User: The target is the gamma-butyrobetaine hydroxylase-like N-terminal domain-containing protein from Hyphomicrobiales.

Target sequence: MTALAHALSFDPAVIPDEVRLDARREALMVTWADGRRARFPADTLRLACRCAWCTRARVEGRIPDAFPGIALTGVAMVADYALNLSFSDGHERGIYPFSYLLALAGEPAEHTP

Starting minibinder sequence: SMKEFLKELLLKAKKDKSFIDEALKKIDLKNLSKEDFEKNIDVLDIFQFLPHPEDEKEYIKLVDKAIDILEN

A model of the two together, with the target as the first chain:
């Protein structure tokens, strides 16, 4: 029996307890108050960027299948609802609401959004 | 001009946050010319994220940031 989480609704469980980079800056590590934990590889996050540039590039078929060797170069809080992530390719436009990160963590590992 | 159009939308959204959905429809991101899109990408990014702040002070900060970009 699979219990569906309240992954896309705002509530305290959407706000992470901890956000950190791994030692090689290859992944973002997130722990939520409800005990969920996720490791987001940097290329997964880069592929999932929803900024206007990436959105348009995706429609035009200009997003690569992967970003080999990409690293996270910065993580910043956006108030209390999101992260701004910076990547080693110079991309720093991405805003990732915690609800979006939680939704990404709920998808099977073999799928891409 | 595209900058004047975007500024008008921002000023309306500043007064009434519920206007954001209409503003996003009016922008029609996928149908902008390449030139208009590239010239205004920083403001277009802000429009993508305007629905997320629940705190009014943070919302106003984003709107004002976008207006400042258009004026420089």
């Amino acid at each position: 029996m699979t219990a569906l989480a309240h992954a896309l609704s705002f509530d305290p469980a959407v706000i992470p307890d901890e956000v950190r980079l791994d030692a090689r800056r290859e992944a973002l590590m997130v722990t939520w108050a409800d005990g969920r934990r996720a490791r987001f590889p940097a290329d997964t996050l880069r592929l999932a960027c929803r900024c206007a540039w990436c959105t348009r590039a995706r429609v035009e078929g200009r997003i690569p299948d992967a970003f080999p060797g990409i690293a996270l170069t910065g993580v910043a809080m956006v108030a209390d609802y999101a992260l701004n992530l910076s990547f080693s390719d110079g991309h720093e436009r991405g805003i990732y609401p915690f609800s979006y990160l939680l939704a990404l963590a709920g998808e099977p590992a073999e799928h891409t959004p | 001009s595209m900058k004047e159009f975007l500024k008008e939308l921002l000023l309306k959204a500043k007064k009434d946050k519920s206007f954001i959905d209409e503003a996003l429809k009016k922008i029609d991101l996928k149908n902008l010319s390449k030139e208009d899109f590239e010239k205004n990408i920083d403001v277009l990014d802000i429009f993508q994220f305007l629905p997320h702040p629940e705190d009014e002070k943070e919302y106003i900060k984003l709107v004002d940031k976008a207006i400042d970009i258009l004026e420089n």

Model: Every effect described here is computed from a predicted structure of the complex, and nothing is measured.

User: What does the binder mutation F49I do?

Model: It is predicted to stabilize the complex. The starting binder has no reliable placement, whereas the variant docks with I49, in its third helix, against the target's I95. A compact aliphatic side chain may fit this hydrophobic spot better than a ring. F49I enters the parent sequence, the baseline for the next step.

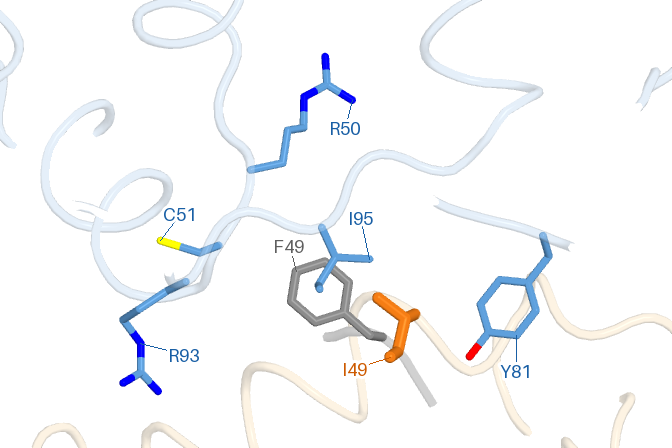
F49I near target R50, C51, Y81, R93 and I95, with the old side chain gray, the new one orange and target residues blue. Throughout, dashed lines are the polar contacts of just the one model drawn; the text counts only contacts that most of the models share.

User: What about I41Y, in the same helix?

Model: Computed binding goes down. I41 rests against the target's W53 and R93, and with tyrosine there the model cannot place the binder with confidence. The site may be too tight for an aromatic ring, so I41 stays.

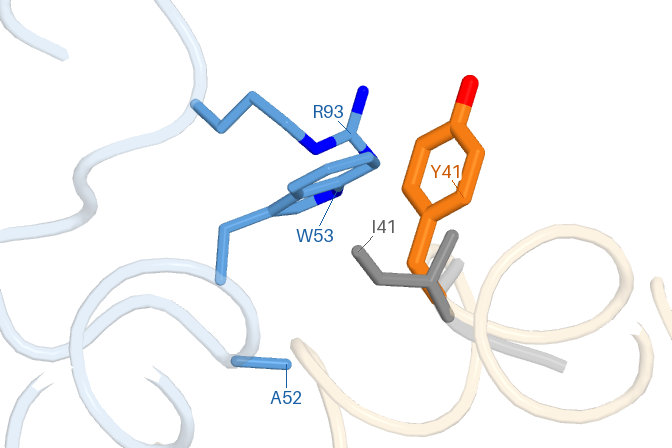
I41Y with target A52, W53 and R93.

User: How does E58I fare?

Model: Computed binding is essentially unchanged. This position in the binder's fourth helix trades contact with target A79 for target Y81. Binder Q48 also picks up target A52 and T55, while binder P53 leaves Y81. The gains and losses may cancel, and the parent sequence keeps E58.

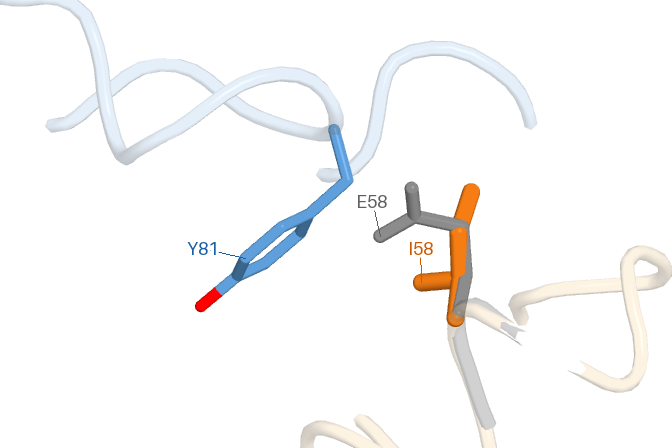
E58I beside target Y81, with the old binder laid onto the new pose.

User: And E58V?

Model: The calculation disfavors it. Where E58 lies against target A79, the valine variant has no dependable docking at all, so there are no new contacts to explain the result. The mutation is dropped.

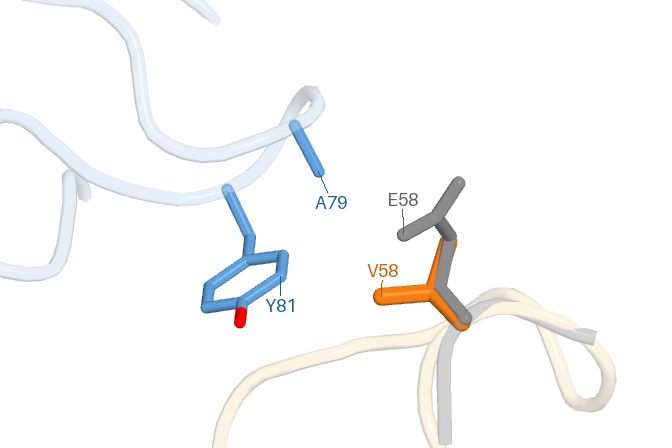
E58V near target A79 and Y81, with the variant laid onto the earlier design's pose.

User: What happens with L29A?

Model: The variant is less likely to bind, by the model. From a binder loop, L29 touches target T55 and makes a backbone hydrogen bond to target R56. Alanine holds no lasting contact, and binder K30 loses target V59, although binder E38 gains target W53. Leucine probably helps seat the loop, and it is retained.

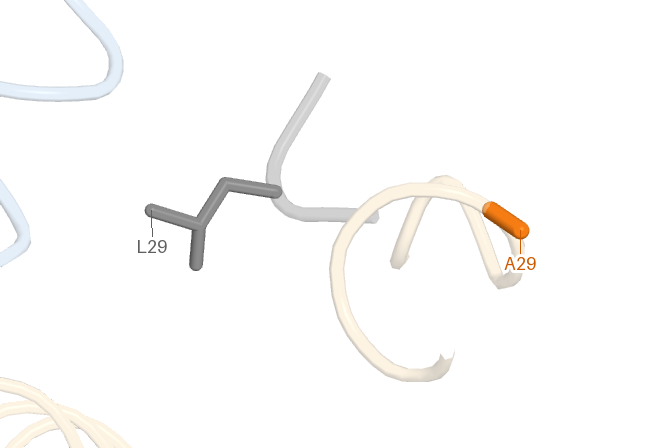
L29A, with the old binder laid onto the new pose and no target residue close enough to draw.

User: What does K34D do?

Model: Computed binding goes up. K34, in the binder's third helix, only grazes the target's R56, another positive residue, whereas aspartate forms a salt bridge with it. Matching that charge is the likely benefit. Elsewhere, binder Q48 gains target A52 and binder E58 leaves target A79. The parent sequence now carries F49I+K34D.

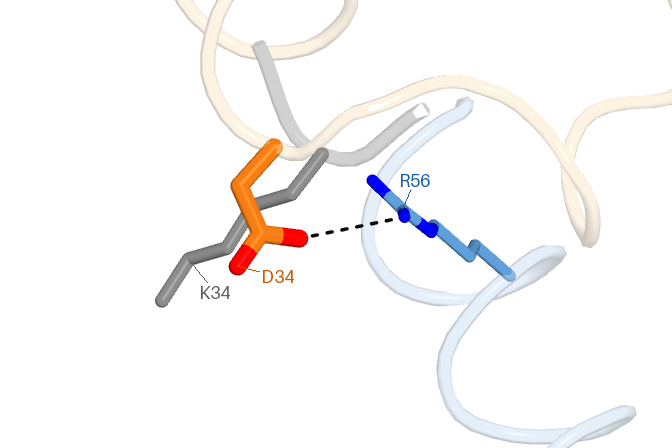
K34D with target R56.

User: How about E58K?

Model: It is predicted to destabilize the complex. E58 lies against target Y81, close to the like charge of target D80. Lysine makes a salt bridge with D80 instead, and binder Q48 gains target C51. Those changes look helpful and do not explain the outcome, though losing the Y81 contact may matter. E58 stays.

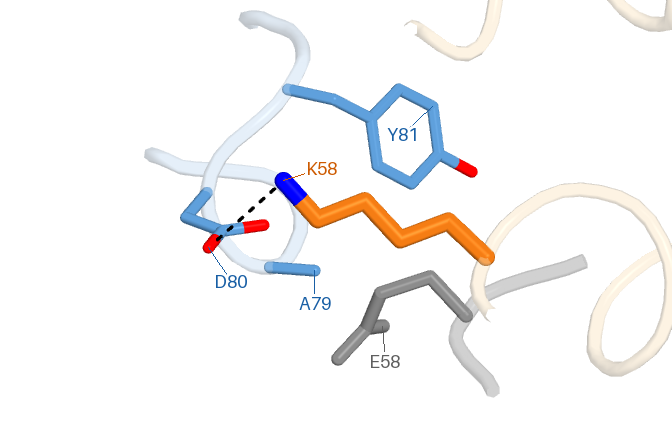
E58K with target A79, D80 and Y81.

User: What is the effect of L32D?

Model: This step is disfavored by the calculation. L32 makes a backbone hydrogen bond to target R56, which aspartate replaces with a salt bridge. Binder I49 gains target Y81, but binder L29 loses target T55 and R56, and binder K30 loses target V59. The new charge pair seems to cost the loop its wider grip, so L32 remains.

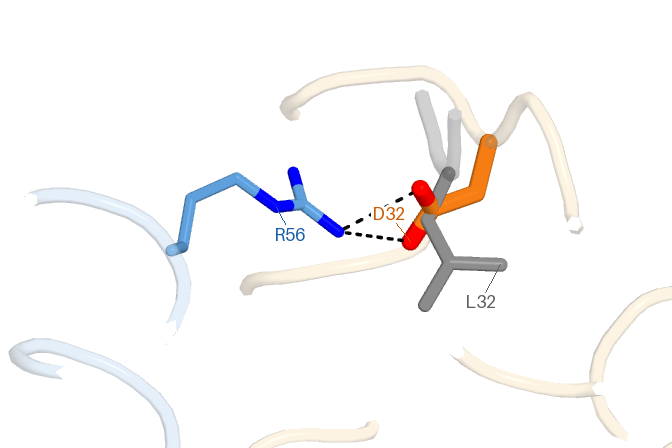
L32D with target R56.

User: And I41W?

Model: Computed binding falls sharply. Tryptophan meets the same target residues as isoleucine, W53 and R93, so the contacts alone do not account for the drop. Together with I41Y, it suggests that large rings fit poorly here. The parent sequence keeps I41.

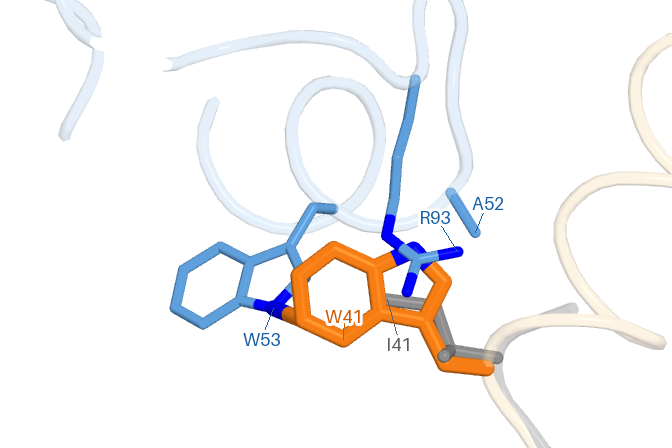
I41W with target A52, W53 and R93.

User: What comes of L62I?

Model: By the model, binding becomes less likely. L62, in the binder's fourth helix, just brushes target Y81, while isoleucine has no consistent partner. Binder P53 also loses Y81, and binder Q48 gives up a hydrogen bond to target T55 while gaining contact with target R50. Branching nearer the backbone may alter how the helix sits. L62 is kept.

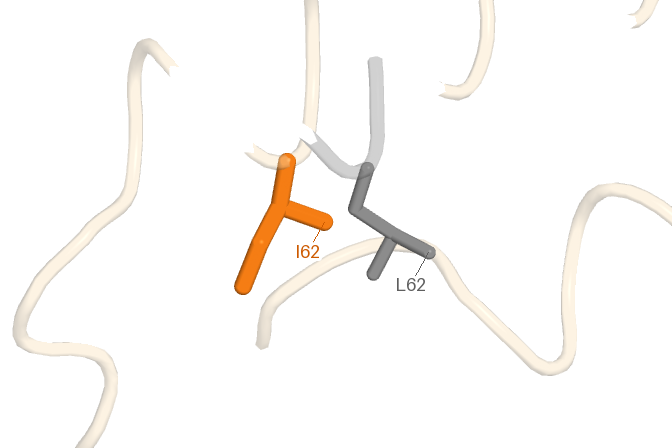
L62I, with the old binder laid onto the new pose and no target residue near enough to show.

User: What about D42E?

Model: The mutation is predicted to destabilize the complex. D42, in the binder's third helix, forms a salt bridge with target R93, but glutamate makes only glancing contact with it. The charge is the same, so the bridge probably depends on side-chain length. D42 stays.

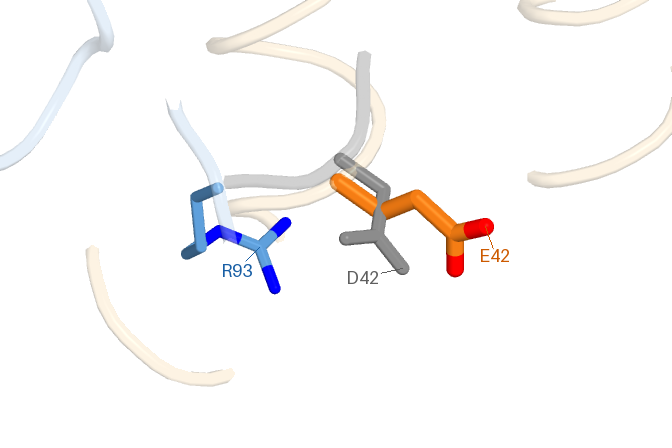
D42E with target R93.

User: How does H52F fare?

Model: The calculation favors it. H52, at the end of the binder's third helix, touches target P97. Phenylalanine keeps that contact, extends to target R50 and Y100, and adds a backbone hydrogen bond to target S99. Binder Q48 exchanges its hydrogen bond to target T55 for packing and a backbone hydrogen bond with R50, and binder I49 reaches target Y81. A nonpolar ring plausibly suits this proline and tyrosine surface better than histidine does. The parent sequence becomes F49I+K34D+H52F.

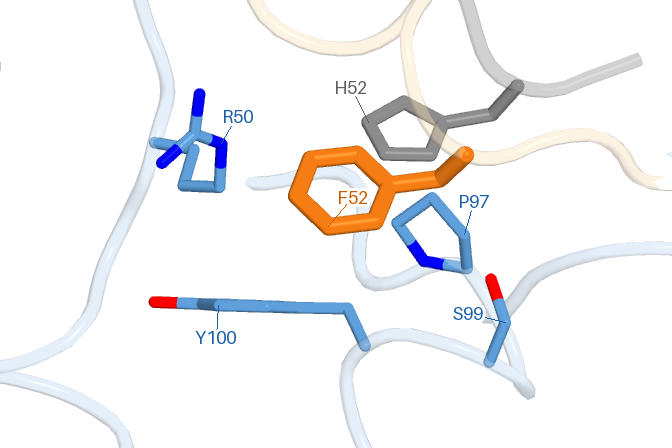
H52F with target R50, P97, S99 and Y100.

User: What does E58I do on this parent sequence?

Model: Computed binding goes down. E58 sits against target Y81 and near D80, but with isoleucine the binder shifts, leaving I58 just skimming target V14 and S99. Binder Q48 gains packing on target C51 and hydrogen bonds to the backbones of C51 and R93, while binder I49 and F52 both lose target P97. That lost packing may be the cost, and the mutation is not kept.

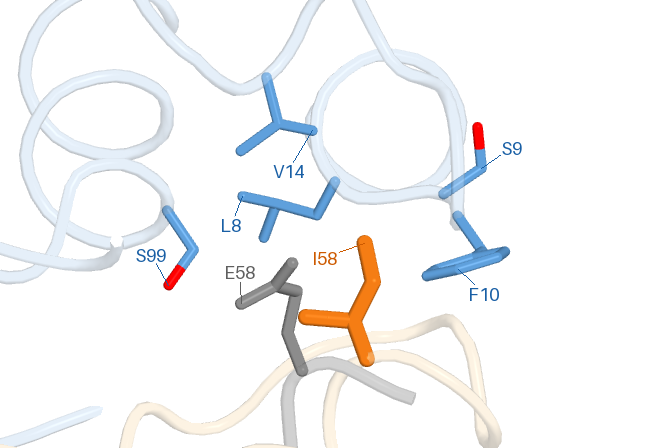
E58I near target L8, S9, F10, V14 and S99, with the old binder laid onto the new pose.

User: And P53I?

Model: This variant is more likely to bind, by the model. P53, in a binder loop, contacts target Y81, and isoleucine spans both Y81 and P97, although binder I49 lets go of Y81. Fuller coverage of this hydrophobic patch is a reasonable explanation. The parent sequence is now F49I+K34D+H52F+P53I.

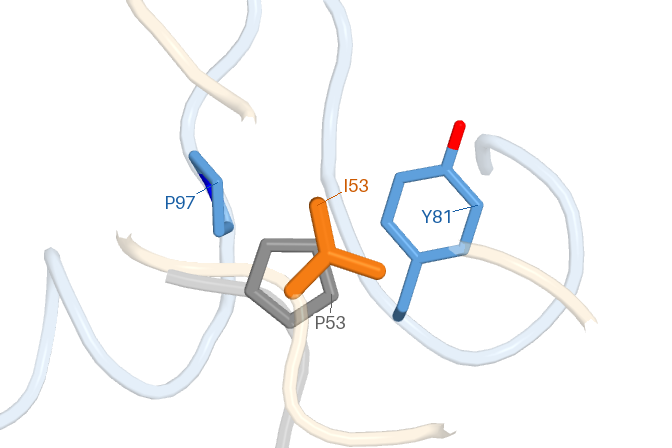
P53I with target Y81 and P97.

User: What happens with D34I?

Model: It is predicted to destabilize the complex. The salt bridge to target R56 gives way to a faint touch, and binder L29 loses its backbone hydrogen bond to the same arginine. With both lysine and isoleucine ranking below aspartate, negative charge appears to be what counts here. D34 stays.

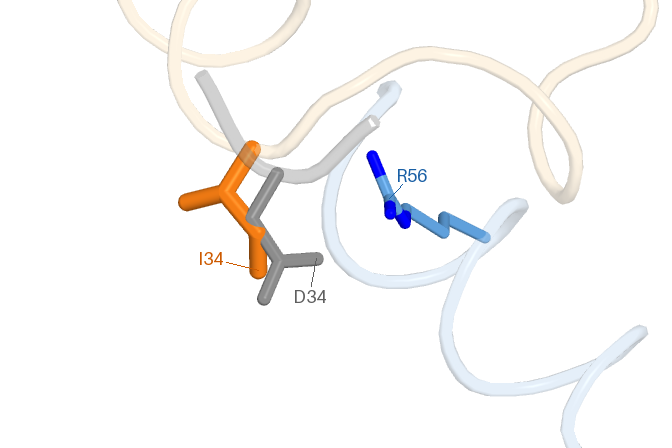
D34I with target R56.

User: How about L29G?

Model: Computed binding drops. In this parent sequence, L29 lies against target T55 and R56 and makes a backbone hydrogen bond to R56, and glycine keeps none of this. Binder Q48 gains a hydrogen bond to T55 but loses target A52. As with alanine, the residue seems too small to anchor the loop, so L29 remains.

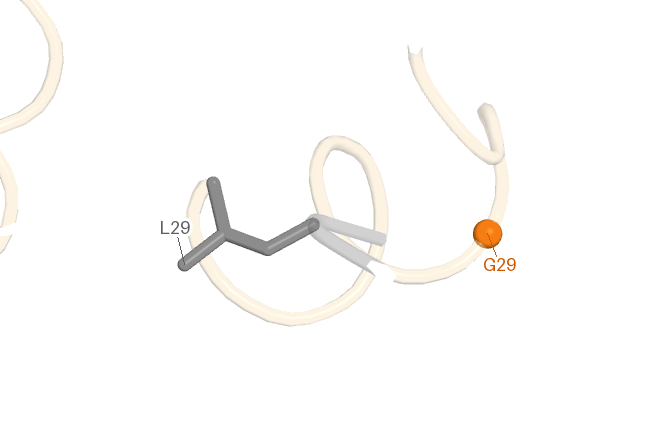
L29G, with the old binder laid onto the new pose and no target residue close enough to draw.

User: What does E58I do with I53 in place?

Model: The calculation is about neutral on it. Isoleucine keeps the contact with target Y81 and removes a negative charge near target D80, and binder D55 is no longer close to D80 either. The contacts do not explain why easing that repulsion brings no gain. The parent sequence is unchanged.

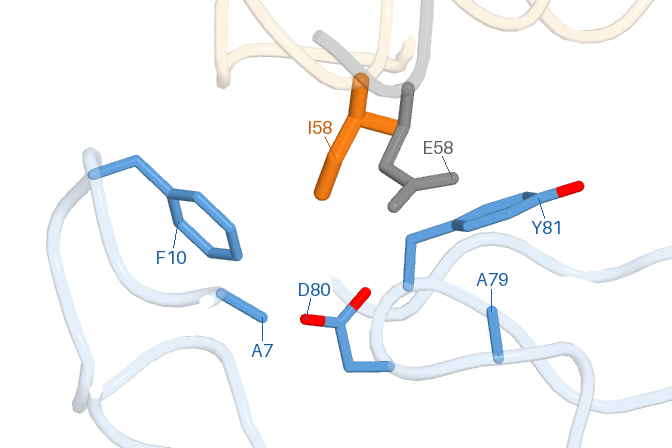
E58I with target A7, F10, A79, D80 and Y81.

User: And L32M?

Model: Computed binding stays about level. Methionine preserves leucine's backbone hydrogen bond to target R56, though binder Q48 loses target A52. Because the contact runs through the backbone, a similar nonpolar side chain can probably stand in where aspartate cannot. The parent sequence keeps L32.

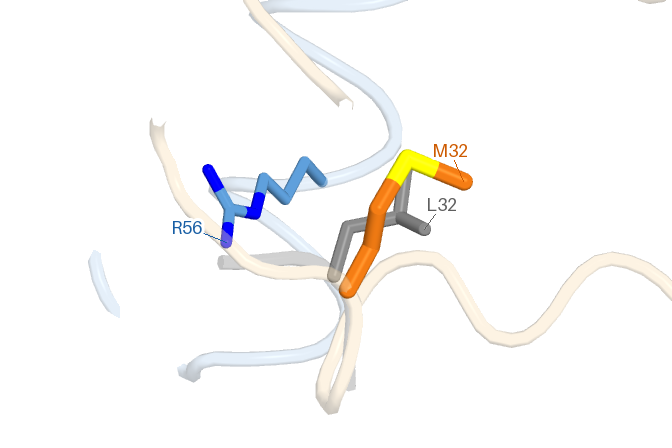
L32M with target R56.

User: What is the effect of L62F?

Model: It is predicted to destabilize the complex severely. L62 now rests on target Y81, while phenylalanine contacts target V78 instead. Binder I53 also loses Y81, and binder Q48 loses its backbone hydrogen bond to target R50, although binder D55 moves clear of target D80. As with L62I, a different shape seems to disturb the packing around Y81. L62 stays.

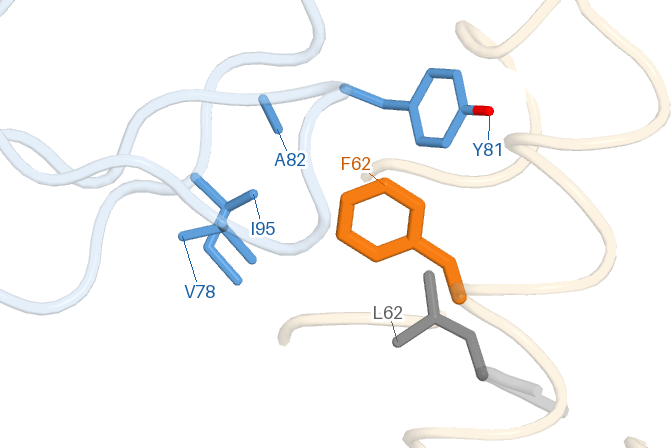
L62F with target V78, Y81, A82 and I95.

User: Which design ranks best overall?

Model: The one carrying K34D+F49I+H52F+P53I. Its computed binding is far above that of the start, and its interface is predicted with confidence.

Final sequence: SMKEFLKELLLKAKKDKSFIDEALKKIDLKNLSDEDFEKNIDVLDIFQILPFIEDEKEYIKLVDKAIDILEN

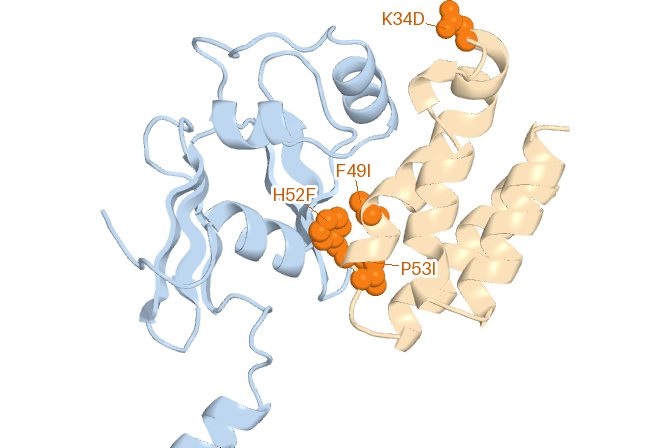
The whole final complex, with the target pale blue, the binder pale orange and side chains that differ from the start as orange spheres.

User: What does this target want from a binder?

Model: The predictions favor short acidic side chains facing the target's R56 and R93. Binder D34 pairs with R56, and binder D42 and D45 pair with R93. They also favor nonpolar cover for the target's Y81, I95, P97 and Y100, supplied by isoleucine at binder positions 49 and 53, phenylalanine at 52 and leucine at 62.

The binder's third helix carries most of the interface, including a compact I41 against target R93. Its F37 contacts target A52, W53 and R56, and its Q48 contacts target R50, A52 and T55, though F37, D45 and Q48 are not tested by mutation. In the preceding loop, the calculation prefers leucine at 29 and accepts leucine or methionine at 32, with both positions making backbone hydrogen bonds to target R56.

On the binder, the predictions disfavor large rings at 41, isoleucine and especially phenylalanine at 62, tiny residues at 29, lysine or isoleucine at 34, and the longer acid at 42. They also disfavor salt bridges that come with lost packing, as in L32D and E58K. No tested replacement improves on binder E58 in the calculation, despite the like charge of target D80 nearby.